Designing a minibinder against a bacterial HIT family protein

The target was a bacterial protein of the HIT, or histidine triad, family, and the binder was a 65-residue miniprotein.

Target sequence: MKTFGNFDPRSIVAEDDLFTLIWDKYPVSPGHLLIVVKRPVARFQELTDNERSRLMHWMAWSTDHLYSTLQPKPDGINFGLNDGEAAGQTVGQLHFHMIPRYRGDAPDPRGGVRFVLPERARYW

Starting binder: MIEIEKIIIEEKEVVAWLRDGDIRIPFVFDKTDTPAEILRKLALATGKSEEEVRDLFERLMRRLQ

This is the structural model for those sequences.
């Protein structure tokens, strides 16, 4: 399984015993961060109950952190996990995406995460 | 209170590992940063205002003497 290896401290936002938060090396938007599980596991179903609970905590923490520290301040956040090759998982070590959004960053932001399948995303 | 867990001095930068309860934050700054730049970067790294981190900043500077 491909993993992230060791992180440069400059790329680390925060960490605890179960997760490391990093700035994405290839950010989609300013402040794009990843919540990376420390265990070498690939799939959401492999997370322990404790890890799943901690992931939710980190999502909340990251949300507050991004809104409080970024300039300009984000206007929204997309949350996402590519679970499996069919969903676009390329680095096997499980990592959750936090992608800040800014008013005007897309001509029409409707649909959000539905656009993982662009031909089928619109319902309007 | 945020504690300074350890400080690692490298060739061009300093890494101060901060601990806030169970959360660890690696605060990195350049050896050439001015004190004002370090304070600003510390506020950003912790998500707090410069006033809120002033005590932490002073403790960090004392550790680097």
């Amino acid at each position: 399984m491909k993993t992230f290896g060791n992180f440069d401290p400059r790329s680390i936002v925060a960490e605890d015993d179960l997760f490391t938060l990093i700035w994405d090396k290839y950010p989609v938007s300013p402040g794009h961060l990843l919540i990376v599980v420390k265990r070498p596991v690939a799939r959401f179903q492999e997370l322990t109950d404790n890890e799943r609970s901690r992931l939710m905590h980190w999502m909340a923490w990251s949300t507050d952190h991004l809104y409080s520290t970024l300039q300009p301040k984000p206007d929204g956040i997309n949350f996402g996990l590519n679970d499996g090759e069919a969903a676009g998982q390329t680095v096997g070590q499980l990592h959750f995406h936090m992608i800040p959004r800014y008013r005007g960053d897309a001509p029409d932001p409707r649909g959000g995460v539905r656009f993982v399948l662009p031909e089928r995303a619109r319902y309007w | 209170m945020i504690e300074i867990e350890k400080i690692i001095i490298e060739e061009k930068e300093v890494v101060a590992w901060l601990r806030d309860g169970d959360i660890r934050i690696p605060f990195v700054f350049d050896k050439t940063d001015t004190p004002a730049e370090i304070l600003r970067k510390l506020a950003l790294a912790t998500g707090k205002s410069e006033e809120e981190v002033r005590d932490l900043f002073e403790r960090l500077m004392r550790r680097l003497q």

The site combined a strand (V13 to E15), the flanking I12 and D16, and helical residues including P9, R10, W58, W61, H65 and T69. The binder's third strand ran along it, with R24 hydrogen-bonded backbone to backbone with target E15. Binder E13 and D30 formed salt bridges with target R10.

All structures and effects on binding here were computed, and none was tested by experiment. Each variant was built on, and compared with, the best design so far: the incumbent. Mutations always refer to the binder.

1. The first variant combined D30→L, L44→Y and G47→H, and ranked far worse. Leucine could not replace D30's salt bridge to target R10. Helix residue L44 and loop residue G47 had only grazed target H65 and T69, where larger rings may have been crowded. No reliable pose emerged, so the cause stayed uncertain.

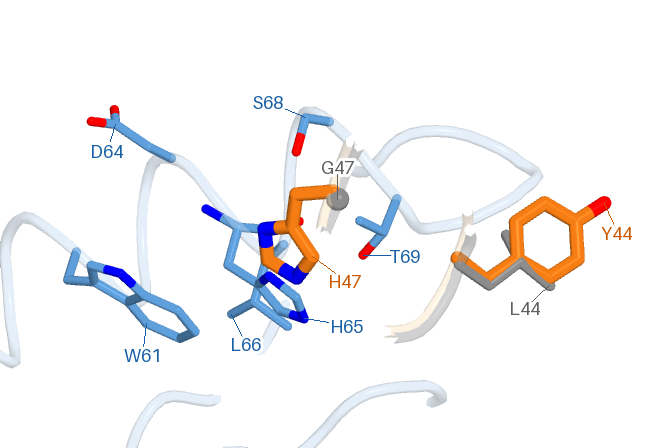
G47→H and L44→Y near target H65, S68 and T69, overlaid on the earlier pose, with old side chains gray, new ones orange and target residues blue. Dashes in these pictures mark polar contacts in a single prediction; the text follows the consensus of the predictions, so the two can differ.

2. With I25→V, D30→I and G47→A, computed binding fell sharply. The shorter V25 still rested on target A14, A47 remained peripheral, and binder W17 gained contact with target I12. The clearest loss was the bridge from position 30 to R10, though no mutation was tested alone.

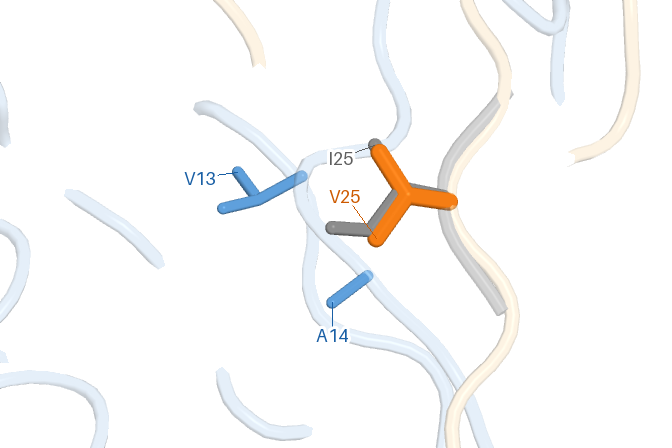
I25→V beside target V13 and A14.

3. D22→G left the ranking about the same. This loop position only brushed target E15 and D16, before and after, so its side chain apparently mattered little. Binder E13 stopped packing against target R10, at no evident cost.

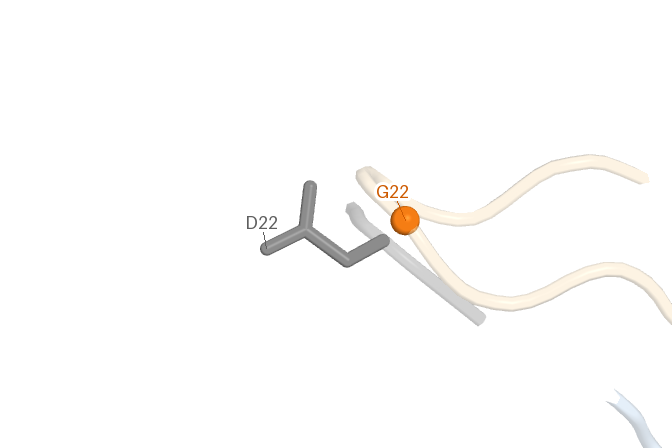
D22→G, with no target residue close enough to draw.

4. I23→L, V28→I and D30→E together ranked far worse. All were conservative changes in the third strand. I28 still covered target P9 and R10, but L23 kept W58 while losing W61, and E30 made no steady contact. Binder E13 also lost its packing against R10. The blame could not be divided.

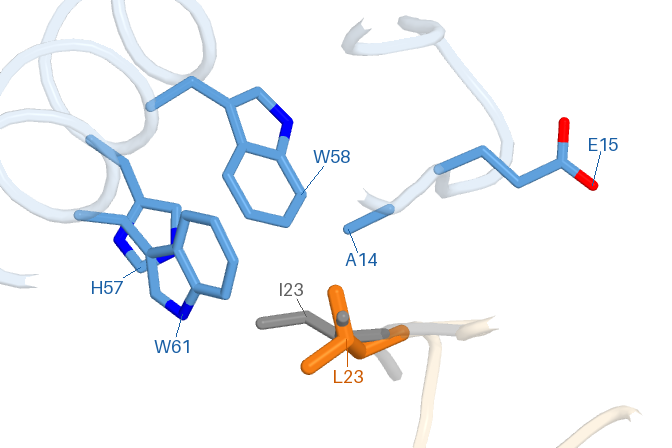
I23→L near target W58 and W61.

5. For D22→G, D30→E and F57→H, computed binding hardly moved. G22 stayed marginal, and position 57, in the second helix, had no steady target contact either way. E30 again missed target R10, which suggested that losing this bridge did not alone explain the earlier falls.

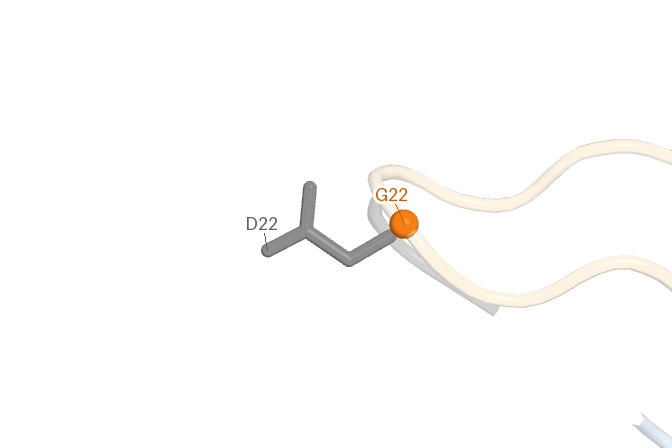
D22→G, with no target residue within drawing range.

6. E10→K ranked better and became the incumbent. Neither side chain at this loop position touched the target steadily, and binder E13 lost its packing against R10, so contacts did not explain the gain. Reversing the charge may have suited the acidic target surface, or the binder's own fold.

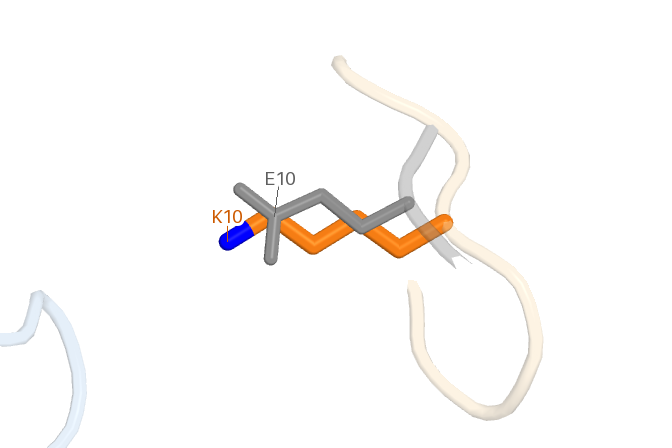
E10→K, with no target residue close enough to draw.

7. Another charge reversal, E58→R, made no real difference to the ranking. This second-helix position lacked steady target contact before and after. Added positive charge was evidently no general recipe.

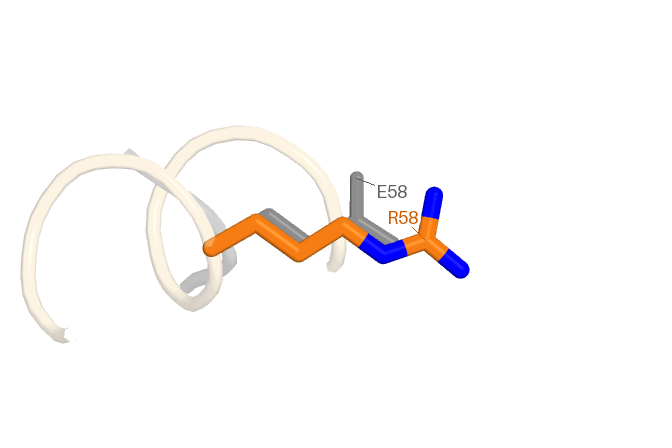
E58→R, with no target residue within drawing range.

8. D30→E, S49→T and F57→H ranked level with the incumbent. In the K10 background, D30 only grazed target R10, and the longer glutamate restored a salt bridge. Loop position 49 and helix position 57 stayed clear of the interface.

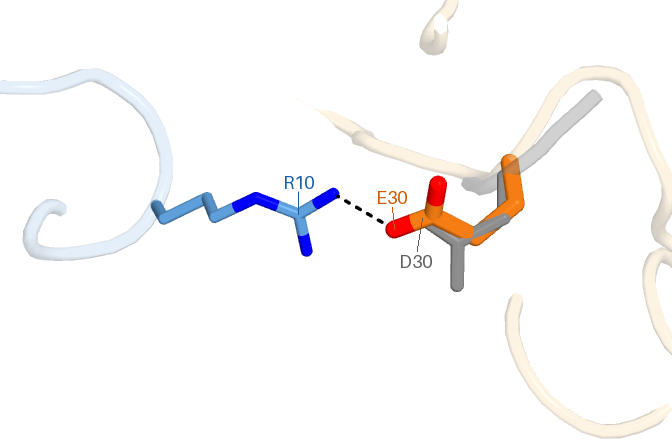
D30→E beside target R10.

9. P26→V sent computed binding down steeply. The third-strand proline had nestled against target P9 and I12, and with valine the complex could not be placed confidently. Valine is also small and nonpolar, so proline's ring shape or its restraint on the backbone probably mattered.

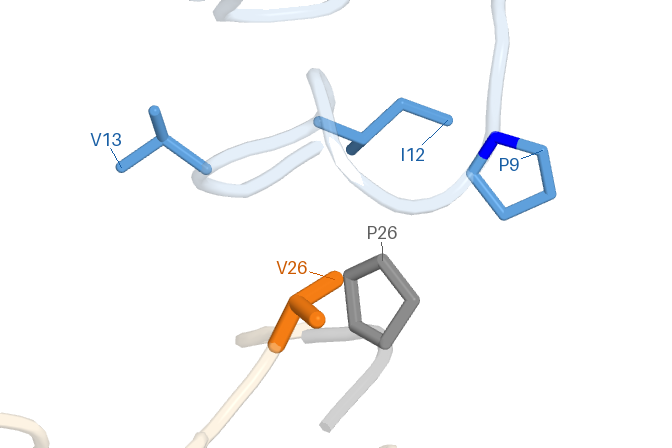
P26→V beside target P9, I12 and V13.

10. D30→E, now alone, left computed binding essentially unchanged. Glutamate's extra methylene again turned a glancing contact with target R10 into a salt bridge. Such a pair may gain little because both charges interact well with water anyway.

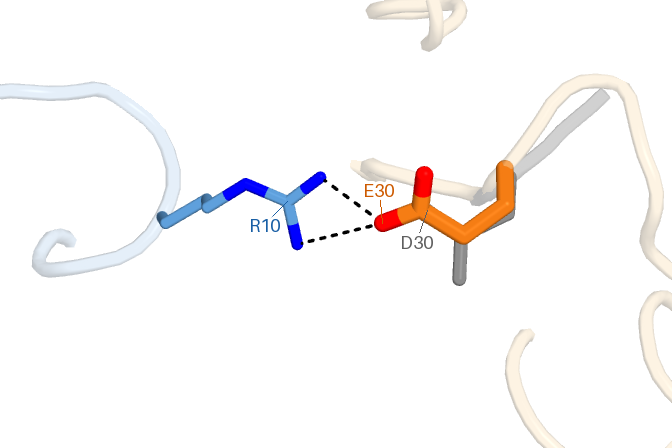
D30→E and target R10.

11. The ranking also held steady with I23→M. Flexible methionine kept isoleucine's contacts with target W58 and W61 and reached A14 too. The tryptophans appeared to accept either hydrophobic side chain, and the added contact brought no predicted benefit.

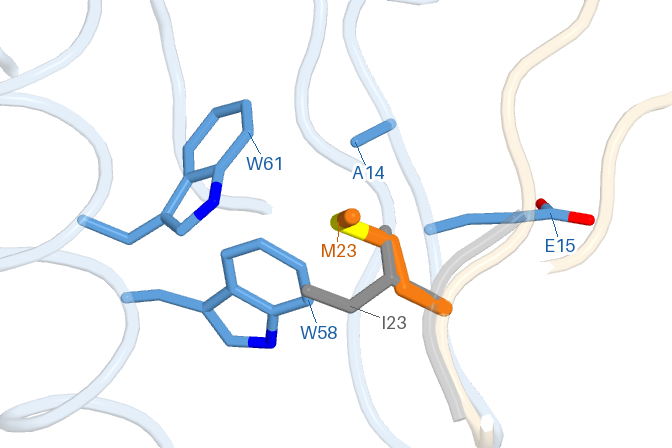
I23→M among target A14, W58 and W61.

12. R24→Q ranked far worse. Arginine had held target E15 through both a backbone hydrogen bond and a salt bridge, and the variant had no dependable pose. Glutamine could in principle keep the backbone bond but carries no charge, so the ion pair likely helped align the strands.

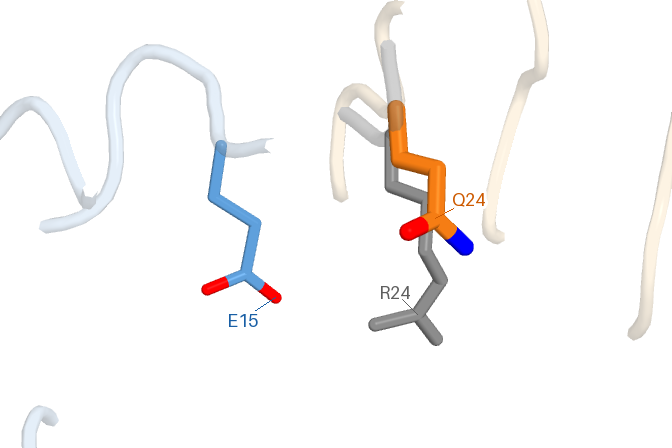
R24→Q beside target E15.

13. With P26→F, computed binding dropped heavily. Proline's snug fit against target P9 and I12 gave way to an uncertain pose. A larger hydrophobic surface was no substitute, consistent with a need for proline's particular geometry.

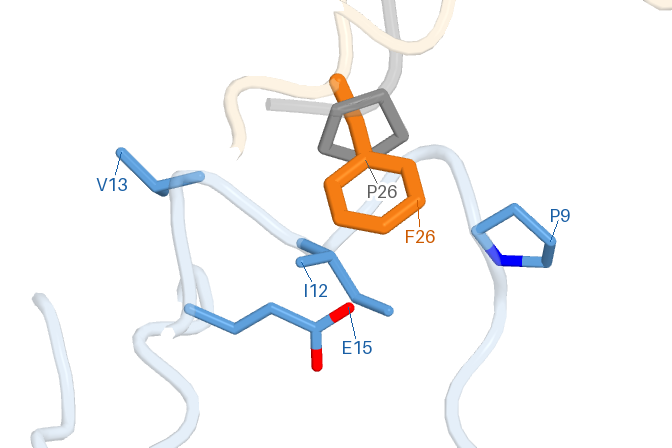
P26→F near target P9, I12, V13 and E15.

14. D22→G, F27→A and D30→E ranked better, and all three were carried forward with K10. E30 bridged to target R10, G22 stayed marginal, and third-strand position 27 had no steady target contact in either form. Elsewhere, binder W17 gained target P9 and I12, while I23 lost W61. Removing the phenyl ring may have let the sheet settle differently, but F27→A was never tested alone, so the credit belonged to the combination.

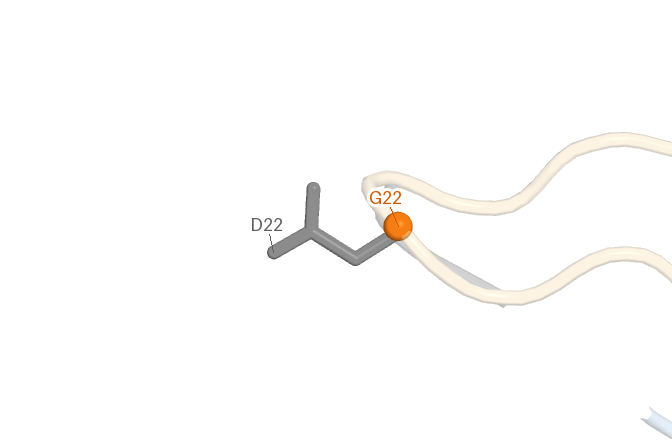
D22→G, with no target residue close enough to draw.

15. Computed binding went down with L44→F, A45→G and T46→M, all in the first helix. F44 turned a light touch on target H65 and T69 into packing against W23 and T69, while positions 45 and 46 still skimmed H65. However, binder W17 lost target P9 and I12. The new ring may have shifted the binder, or glycine may have loosened the helix.

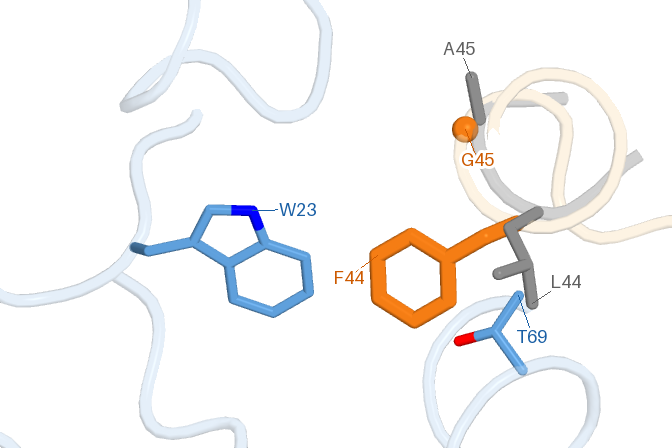
L44→F and A45→G near target W23 and T69.

16. P26→V, repeated on the new incumbent, again ranked far worse. Where proline had met target P9 and I12, valine yielded no trustworthy pose. The intervening mutations had apparently not relaxed the need for proline.

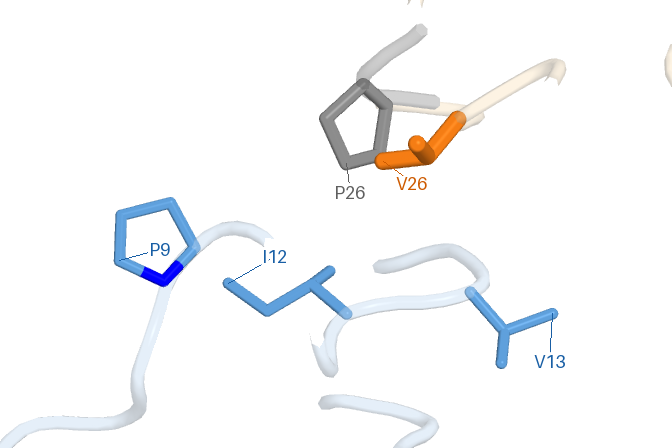
P26→V next to target P9, I12 and V13.

17. E30→P, L44→R and A45→K brought a large fall in computed binding. The salt bridge to target R10 vanished, as did the helix's light contacts with H65 and T69. Proline might have distorted the strand, or the long charged residues might have disturbed the helix's packing; this variant could not distinguish them.

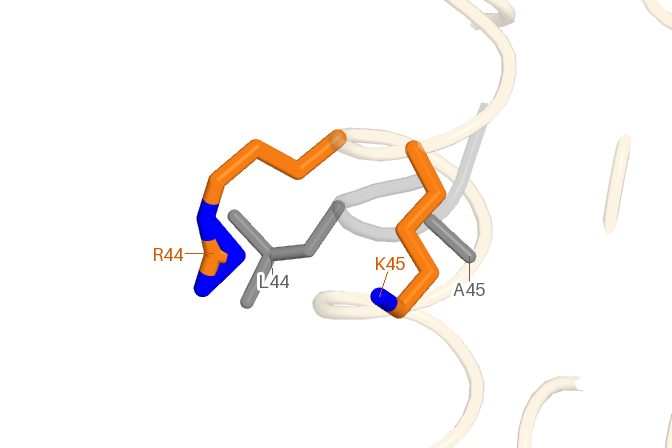
L44→R and A45→K, with the previous binder overlaid on the new pose and no target residue close enough to draw.

18. P26→H ranked far below the incumbent, with no credible pose. Histidine put a polar ring where proline had met the nonpolar target P9 and I12. Since valine and phenylalanine had fared similarly, losing proline itself seemed the likeliest cause.

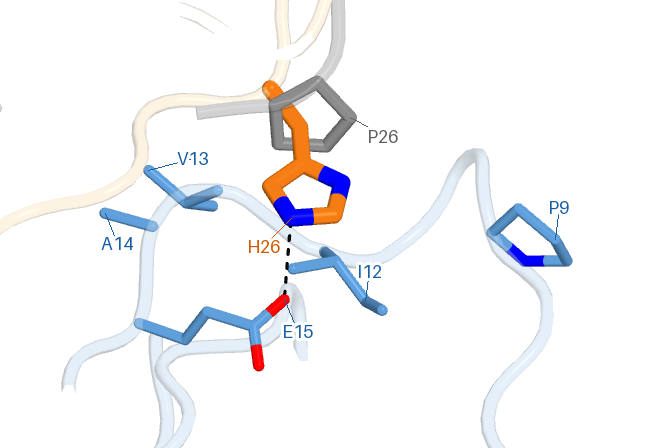
P26→H near target P9, I12 and E15.

19. E13→Y, R24→H and E30→D lowered computed binding greatly, and the pose was unresolved. Each altered a salt bridge: second-strand E13 and third-strand E30 had paired with target R10, and R24 with E15. Mostly neutral histidine at 24 recalled the glutamine result, but tyrosine also removed a charge, so no single cause was established.

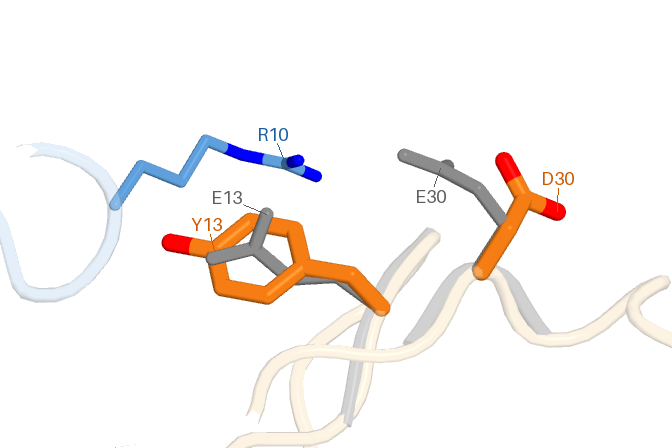
E13→Y and E30→D around target R10, overlaid on the earlier pose.

The best design overall was variant 14, carrying E10→K, D22→G, F27→A and D30→E. It ranked far better than the start, and its predicted interface was confident.

Final binder: MIEIEKIIIKEKEVVAWLRDGGIRIPAVFEKTDTPAEILRKLALATGKSEEEVRDLFERLMRRLQ

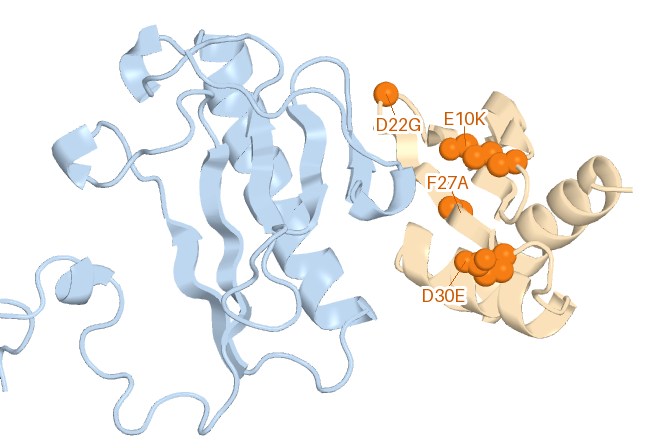
The final complex, with the target pale blue, the binder pale orange and side chains that differ from the start as orange spheres.

For this target, the predictions favored a binder strand paired at target E15, with arginine at binder position 24 and proline at 26 against target P9 and I12. Nonpolar side chains surrounded these anchors: binder V15, W17 and V28 on target P9, I25 on A14, and isoleucine or methionine at 23 on W58. Acidic residues at 13 and 30 faced target R10, although the bridge from 30 seemed optional. Away from steady contact, the predictions favored lysine at 10 and the combination of G22 and A27 with E30. They argued most clearly against replacing binder P26 or neutralizing R24 and, less cleanly, against bulky or charged additions around positions 44 to 47.